The binder covers a mostly helical surface of a YlbF family regulator from Eubacteriales, where nonpolar side chains lie among polar and charged ones. It is a 69-residue minibinder with three helices. Nothing here is measured in a lab: structures and outcomes alike are computed.

Target sequence, possibly one domain of the protein: MNPYDLAHQLAHALAQSDEYQQFQALKERINADENAKKMVDAYKKEQFKMQAAVLSGKPADPELMENLKRMGLVMQYNQDISAYLMAEYRMNQLMSDIFKILGDAVQIDLGFLENQEG

Starting binder: QRSVEEIFEEPRRHFSLLPERLRRGMERLRRKMIREVKKAGEDNEFLIFLYKHRLYNVFLIVLIHYLSQ

Computed backbone of the complex, before any changes:
């Protein structure tokens, strides 16, 4: 069986998984609640600022950590938000484990395409 | 029983998927989050989870960005 056929079967299994379907159901519930959506959107907006700091090699602005704490103290009392974030975390773990299975099995040397530091 | 350092070891096992420069950036972020959890109080399980959730999301987006280059 060639790798493309197996990859499509894996994608289908992921799309049918309890983890993915629960994540999608909770995402839809959040998006239907305007107040919950605003809180999650603000939380996710701050996420992009942290990823930008990692990608640029610069330290994250200390304000980003304070904002995360403040949003967490508010979000912790919304059960739909809590369940959504937990479902997303489980999906992200599943995806990361799959990437690790692939990366451990097939080591592609991309180091010559990036600048070496230090 | 479990220290904050031990709780945050779980997310770092995937950092090996990143090239060294990005791995170091993720490690800096992880260590910063450990310090912030300790300052905020280690008894709020939701906040500890939220910092882990953020760390994992940032890792995955950085990984996807790297793989898309």

Every mutation is in the binder. Each candidate is made from, and compared with, the working design, meaning the best so far.

What do P19N, in a loop, and R28L, in helix 2, do?

Result: The candidate ranks worse. N19 lies against target E114 as the proline did, while L28 gives up the arginine's faint contact with target G57. Binder E10 also loses its hydrogen bonds to target Y89 and Q93. Neither mutation can be blamed individually.

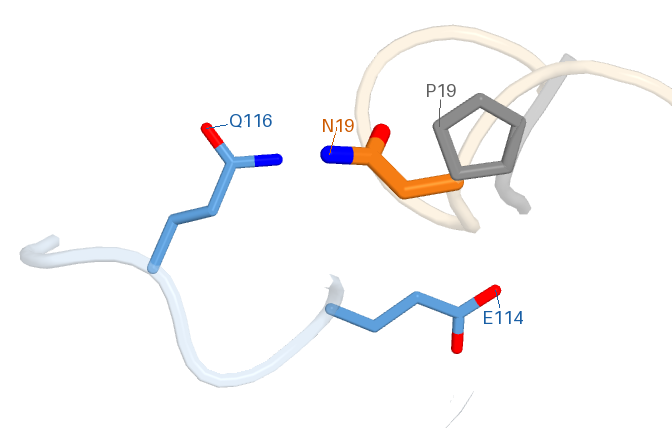
P19N near target E114 and Q116, with the old side chain gray, the new one orange and target residues blue. These views use one predicted model apiece and draw its polar contacts as dashes; the discussion ignores those that don't recur across predictions.

How does R21Q, in helix 2, fare?

Result: The ranking hardly moves. The arginine only grazes target E117 and the glutamine only grazes target G57, so the charge seems to contribute little.

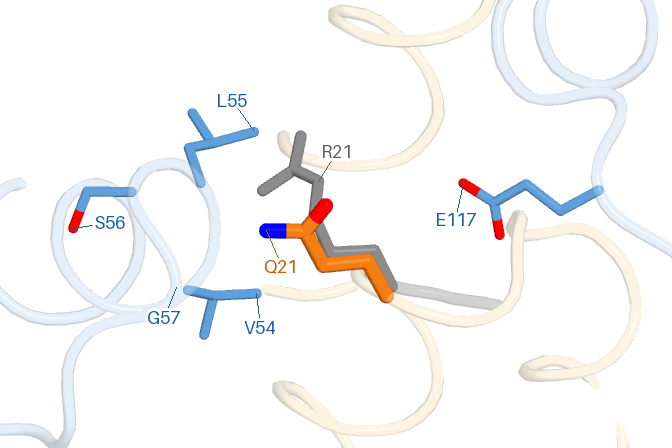
R21Q with target V54, L55, G57 and E117.

What follows from L67Q, near the end of helix 3?

Result: A predicted loss. The leucine brushes target F99, whereas the glutamine finds no lasting partner. Even a marginal nonpolar contact may be useful beside this aromatic ring.

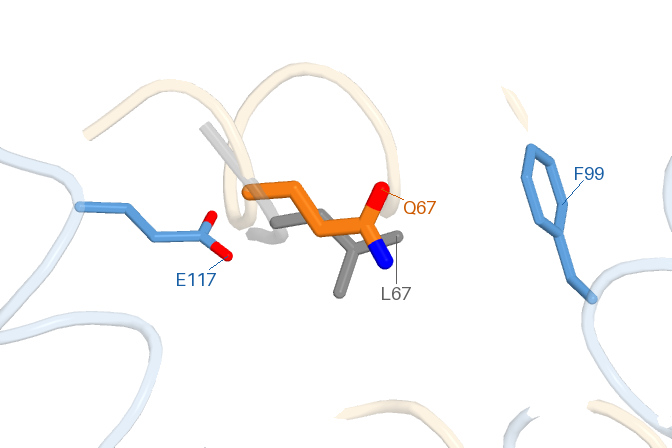
L67Q with target F99 and E117.

What about L17Q, in helix 1, with K32Y, in helix 2?

Result: The candidate ranks about level. Q17 still rests against target F99 and K100 and adds a hydrogen bond to the latter's backbone. Y32 keeps the contact with target M65 and reaches P62. Hydrogen bonds from binder E10 and H14 disappear, possibly offsetting these additions.

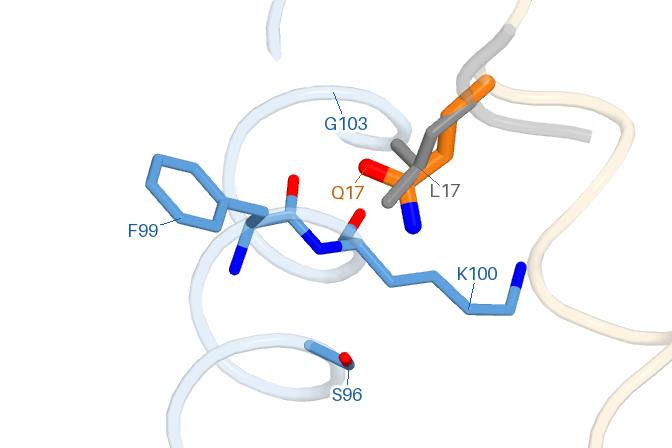
L17Q with target S96, F99, K100 and G103.

How does R24P, in helix 2, turn out?

Result: The modelled interface deteriorates sharply. Neither residue holds a steady contact with the target. Proline lacks the backbone NH that a helix uses for hydrogen bonding, so the likely cause is distortion of the binder itself.

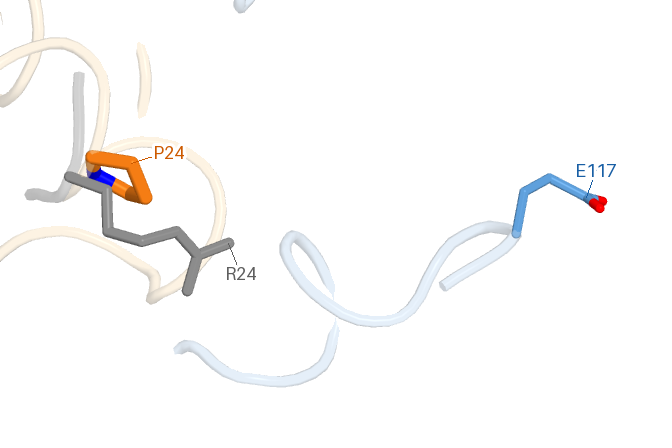
R24P with target E117.

What happens with R21M and L22V, both in helix 2?

Result: The pair ranks worse. Position 21 trades its faint touch on target E117 for a backbone hydrogen bond to target E114. The shorter V22 loses the leucine's packing against target L55 and only skims V54. That lost reach may matter, though the mutations are not separated.

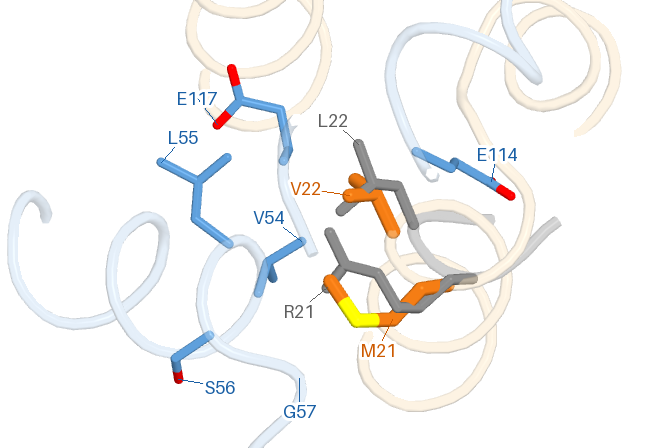
R21M and L22V with target V54, L55, E114 and E117.

What comes of H14Y, in helix 1, with K32A, in helix 2?

Result: A predicted gain, and this becomes the working design. Like the histidine, Y14 lies against target S96, D97 and K100 and hydrogen-bonds to D97. A32 retains little of the lysine's contact with target M65. Elsewhere, binder H53 gains a hydrogen bond to target N92. The larger ring may fit better, or alanine may stabilize its helix, but neither can take the credit alone.

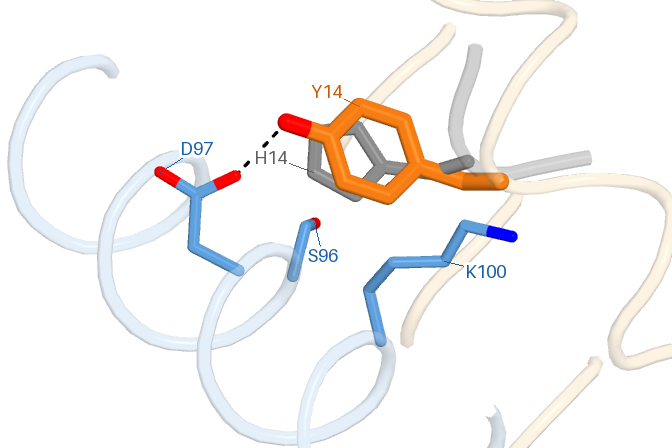
H14Y with target S96, D97 and K100.

How does R54I, in helix 3, fare?

Result: The modelled interface improves, and I54 joins Y14 and A32 in the working design. The arginine made a hydrogen bond to target Y43 and a salt bridge with target E88. Isoleucine gives up both, stays against target Y43 and Q47, and adds L68. A compact nonpolar side chain probably suits this spot better than a charge that must shed water to enter it.

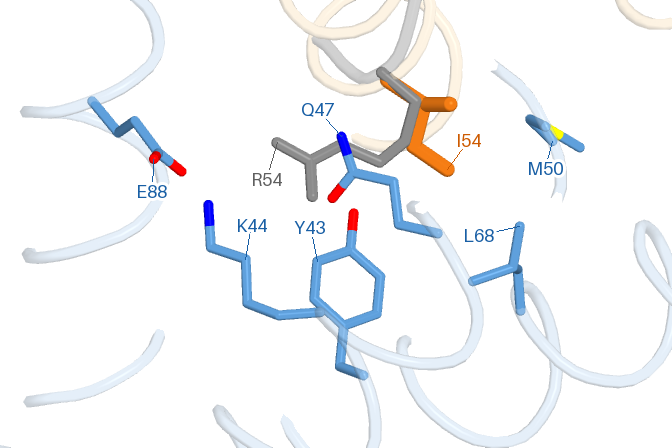
R54I with target Y43, Q47, M50, L68 and E88.

What do S16D, in helix 1, and R30A, in helix 2, bring?

Result: No appreciable change in rank. The serine's hydrogen bond to target K100 becomes a salt bridge, but the aspartate also sits near the negative target D104, so attraction and repulsion may cancel. Position 30 has no stable target contact either way.

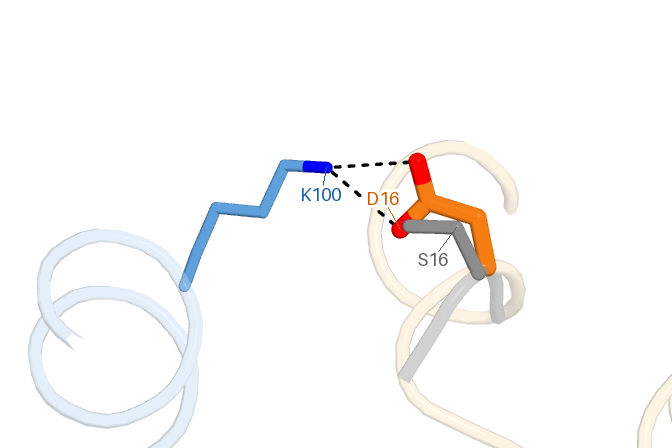
S16D with target K100.

What about L60Y and L67E, both in helix 3?

Result: This candidate ranks worse. L60 fits against target N92, M95, S96 and F99, while the bulkier tyrosine keeps only M95 and F99. E67 loses the light touch on target F99, as Q67 did, so either mutation could be responsible.

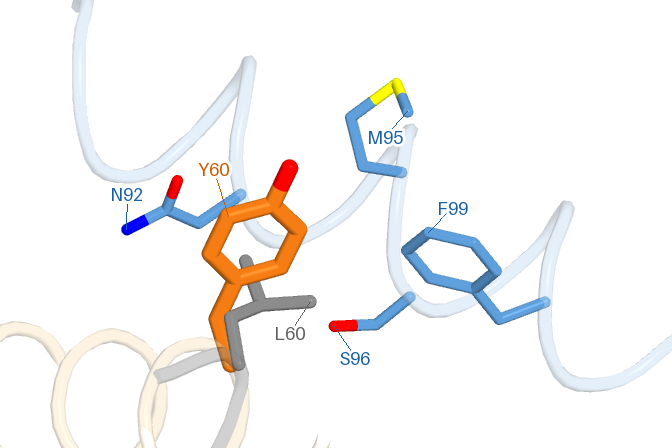
L60Y with target N92, M95, S96 and F99.

How do D43G, in a loop, and I61R, in helix 3, turn out?

Result: The prediction is essentially unchanged. Binder position 43 has no regular target partner before or after. R61 keeps the isoleucine's contact with target Q51 and adds F48, but brings its positive charge close to target K44.

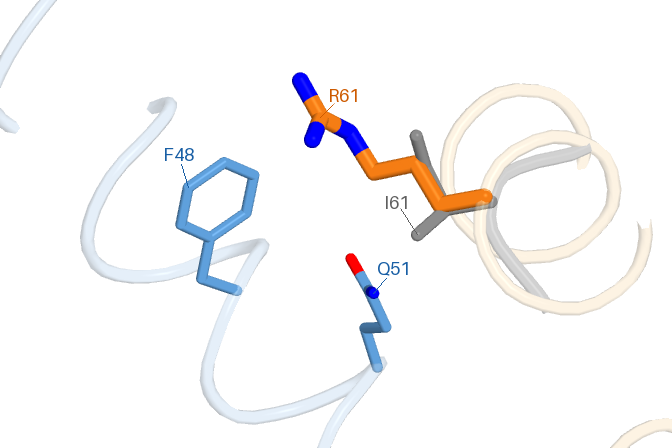
I61R with target F48 and Q51.

What follows from Y14R, in helix 1, with L22Y, in helix 2?

Result: The modelled interface deteriorates. R14 forms a salt bridge with target D97 and a hydrogen bond to S96, but loses the ring's packing against D97. Y22 keeps target L55 and adds V54. These contacts do not readily explain the loss.

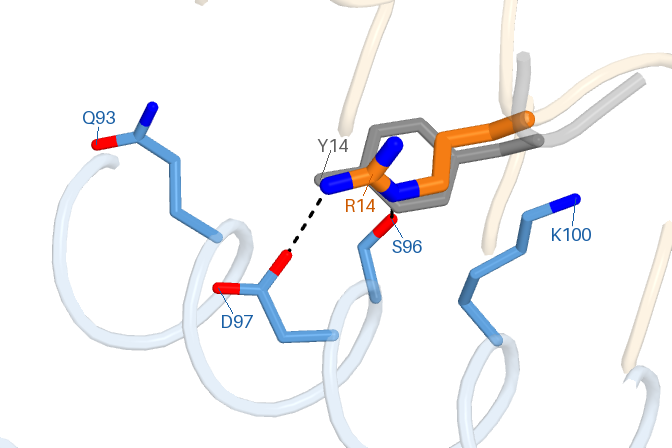
Y14R with target Q93, S96, D97 and K100.

What do R13K, in helix 1, and L63F, in helix 3, do?

Result: The candidate holds level. K13 retains the backbone hydrogen bond to target K100, and F63 meets target F99 as the leucine did. Both mutations preserve the general chemistry of their positions.

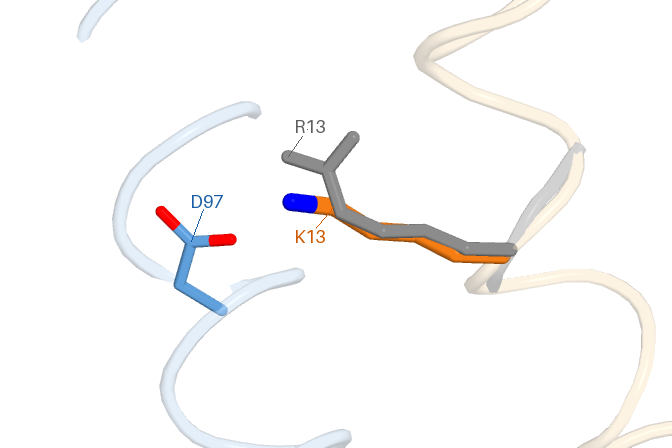
R13K with target D97.

What happens with L50R and Y51I, both in helix 3?

Result: A large predicted loss. L50 sits against target Y43 and G72, whereas the arginine leaves them for target L85. I51 loses the tyrosine's packing on target M65 and its hydrogen bond to that residue's backbone. Binder F46 and F49 shed contacts too, suggesting that the whole hydrophobic patch is disturbed.

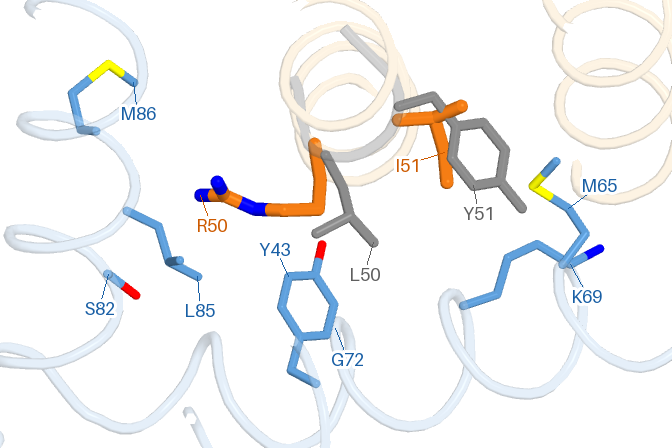
L50R and Y51I with target Y43, M65, K69, G72 and L85.

How does L22Y fare by itself?

Result: It ranks about the same. Tyrosine rests on target L55 just as leucine does. This points to Y14R as the likely cause of the earlier pair's loss, and suggests that a ring serves position 14 better than a salt bridge does.

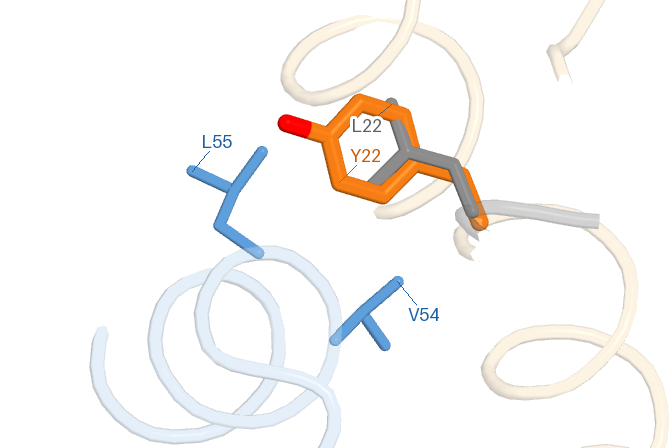
L22Y with target V54 and L55.

How does I61R fare by itself?

Result: The ranking stays much as it was. Arginine again adds target F48 to the contact with Q51 while approaching target K44. The extra packing and the repulsion may balance.

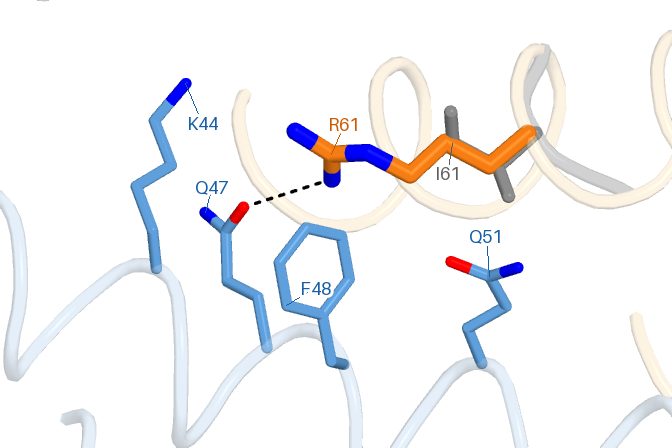
I61R with target K44, Q47, F48 and Q51.

What comes of L22V, in helix 2, with L50K, in helix 3?

Result: The candidate ranks far worse. V22 again falls short of target L55, and K50 keeps target G72 but loses Y43. Binder F49 loses target L85, and binder H53 its hydrogen bond to target Y43. Both candidates with a positive charge at position 50 suffer badly, which suggests that it needs a nonpolar residue, although each carries another mutation.

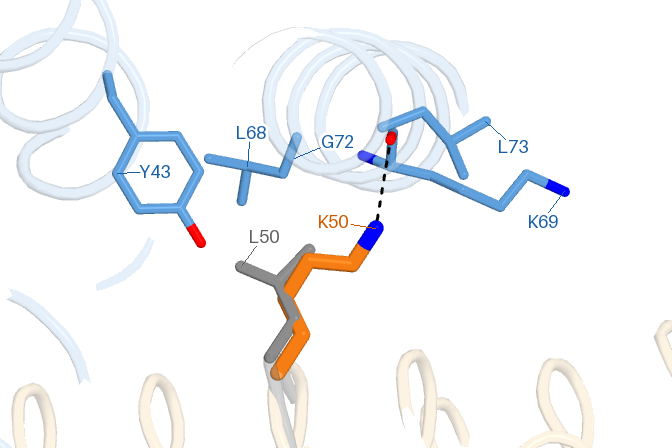
L50K with target Y43, L68, K69, G72 and L73.

The best design overall carries H14Y, K32A and R54I. It ranks far better than the start, and its interface is predicted with confidence.

Final binder: QRSVEEIFEEPRRYFSLLPERLRRGMERLRRAMIREVKKAGEDNEFLIFLYKHILYNVFLIVLIHYLSQ

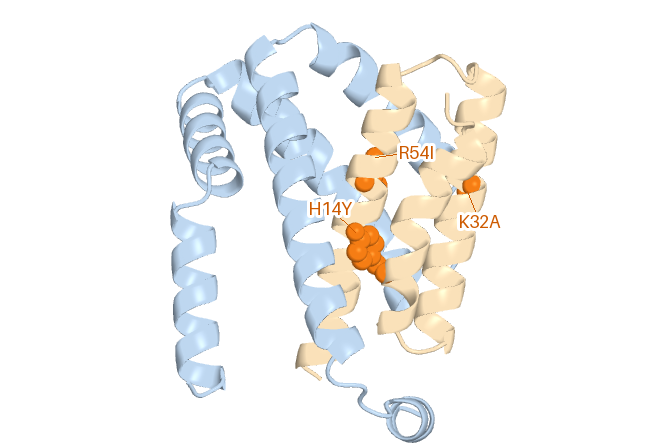
The whole final complex, with the target pale blue, the binder pale orange and side chains that differ from the start as orange spheres.

What does this target want from a binder? The predictions favor a largely nonpolar face on helix 3, with leucine at 50 and isoleucine at 54 against target Y43, G72 and L68, and leucine at 60 against target M95 and F99. Around these, binder F46, F49, Y51 and Y56 supply aromatic packing, H53 hydrogen-bonds to target Y43 and E88, and V58 and V62 cover the target's stretch from M50 to L55.

On the other helices, the predictions favor a ring at 14, such as tyrosine, against target S96, D97 and K100, and a side chain at 22 long enough to reach target L55, whether leucine or tyrosine. Binder positions 13, 16, 17, 21, 61 and 63 tolerate the substitutions tried.

They argue against proline at 24 and polar replacements for binder L67. Less certainly, since these come paired with other mutations, they disfavor a positive charge at 50, valine at 22 and tyrosine at 60. A salt bridge is no guarantee of higher predicted affinity here: at both 14 and 54, the arginine that forms one appears less suitable than an uncharged side chain that packs well.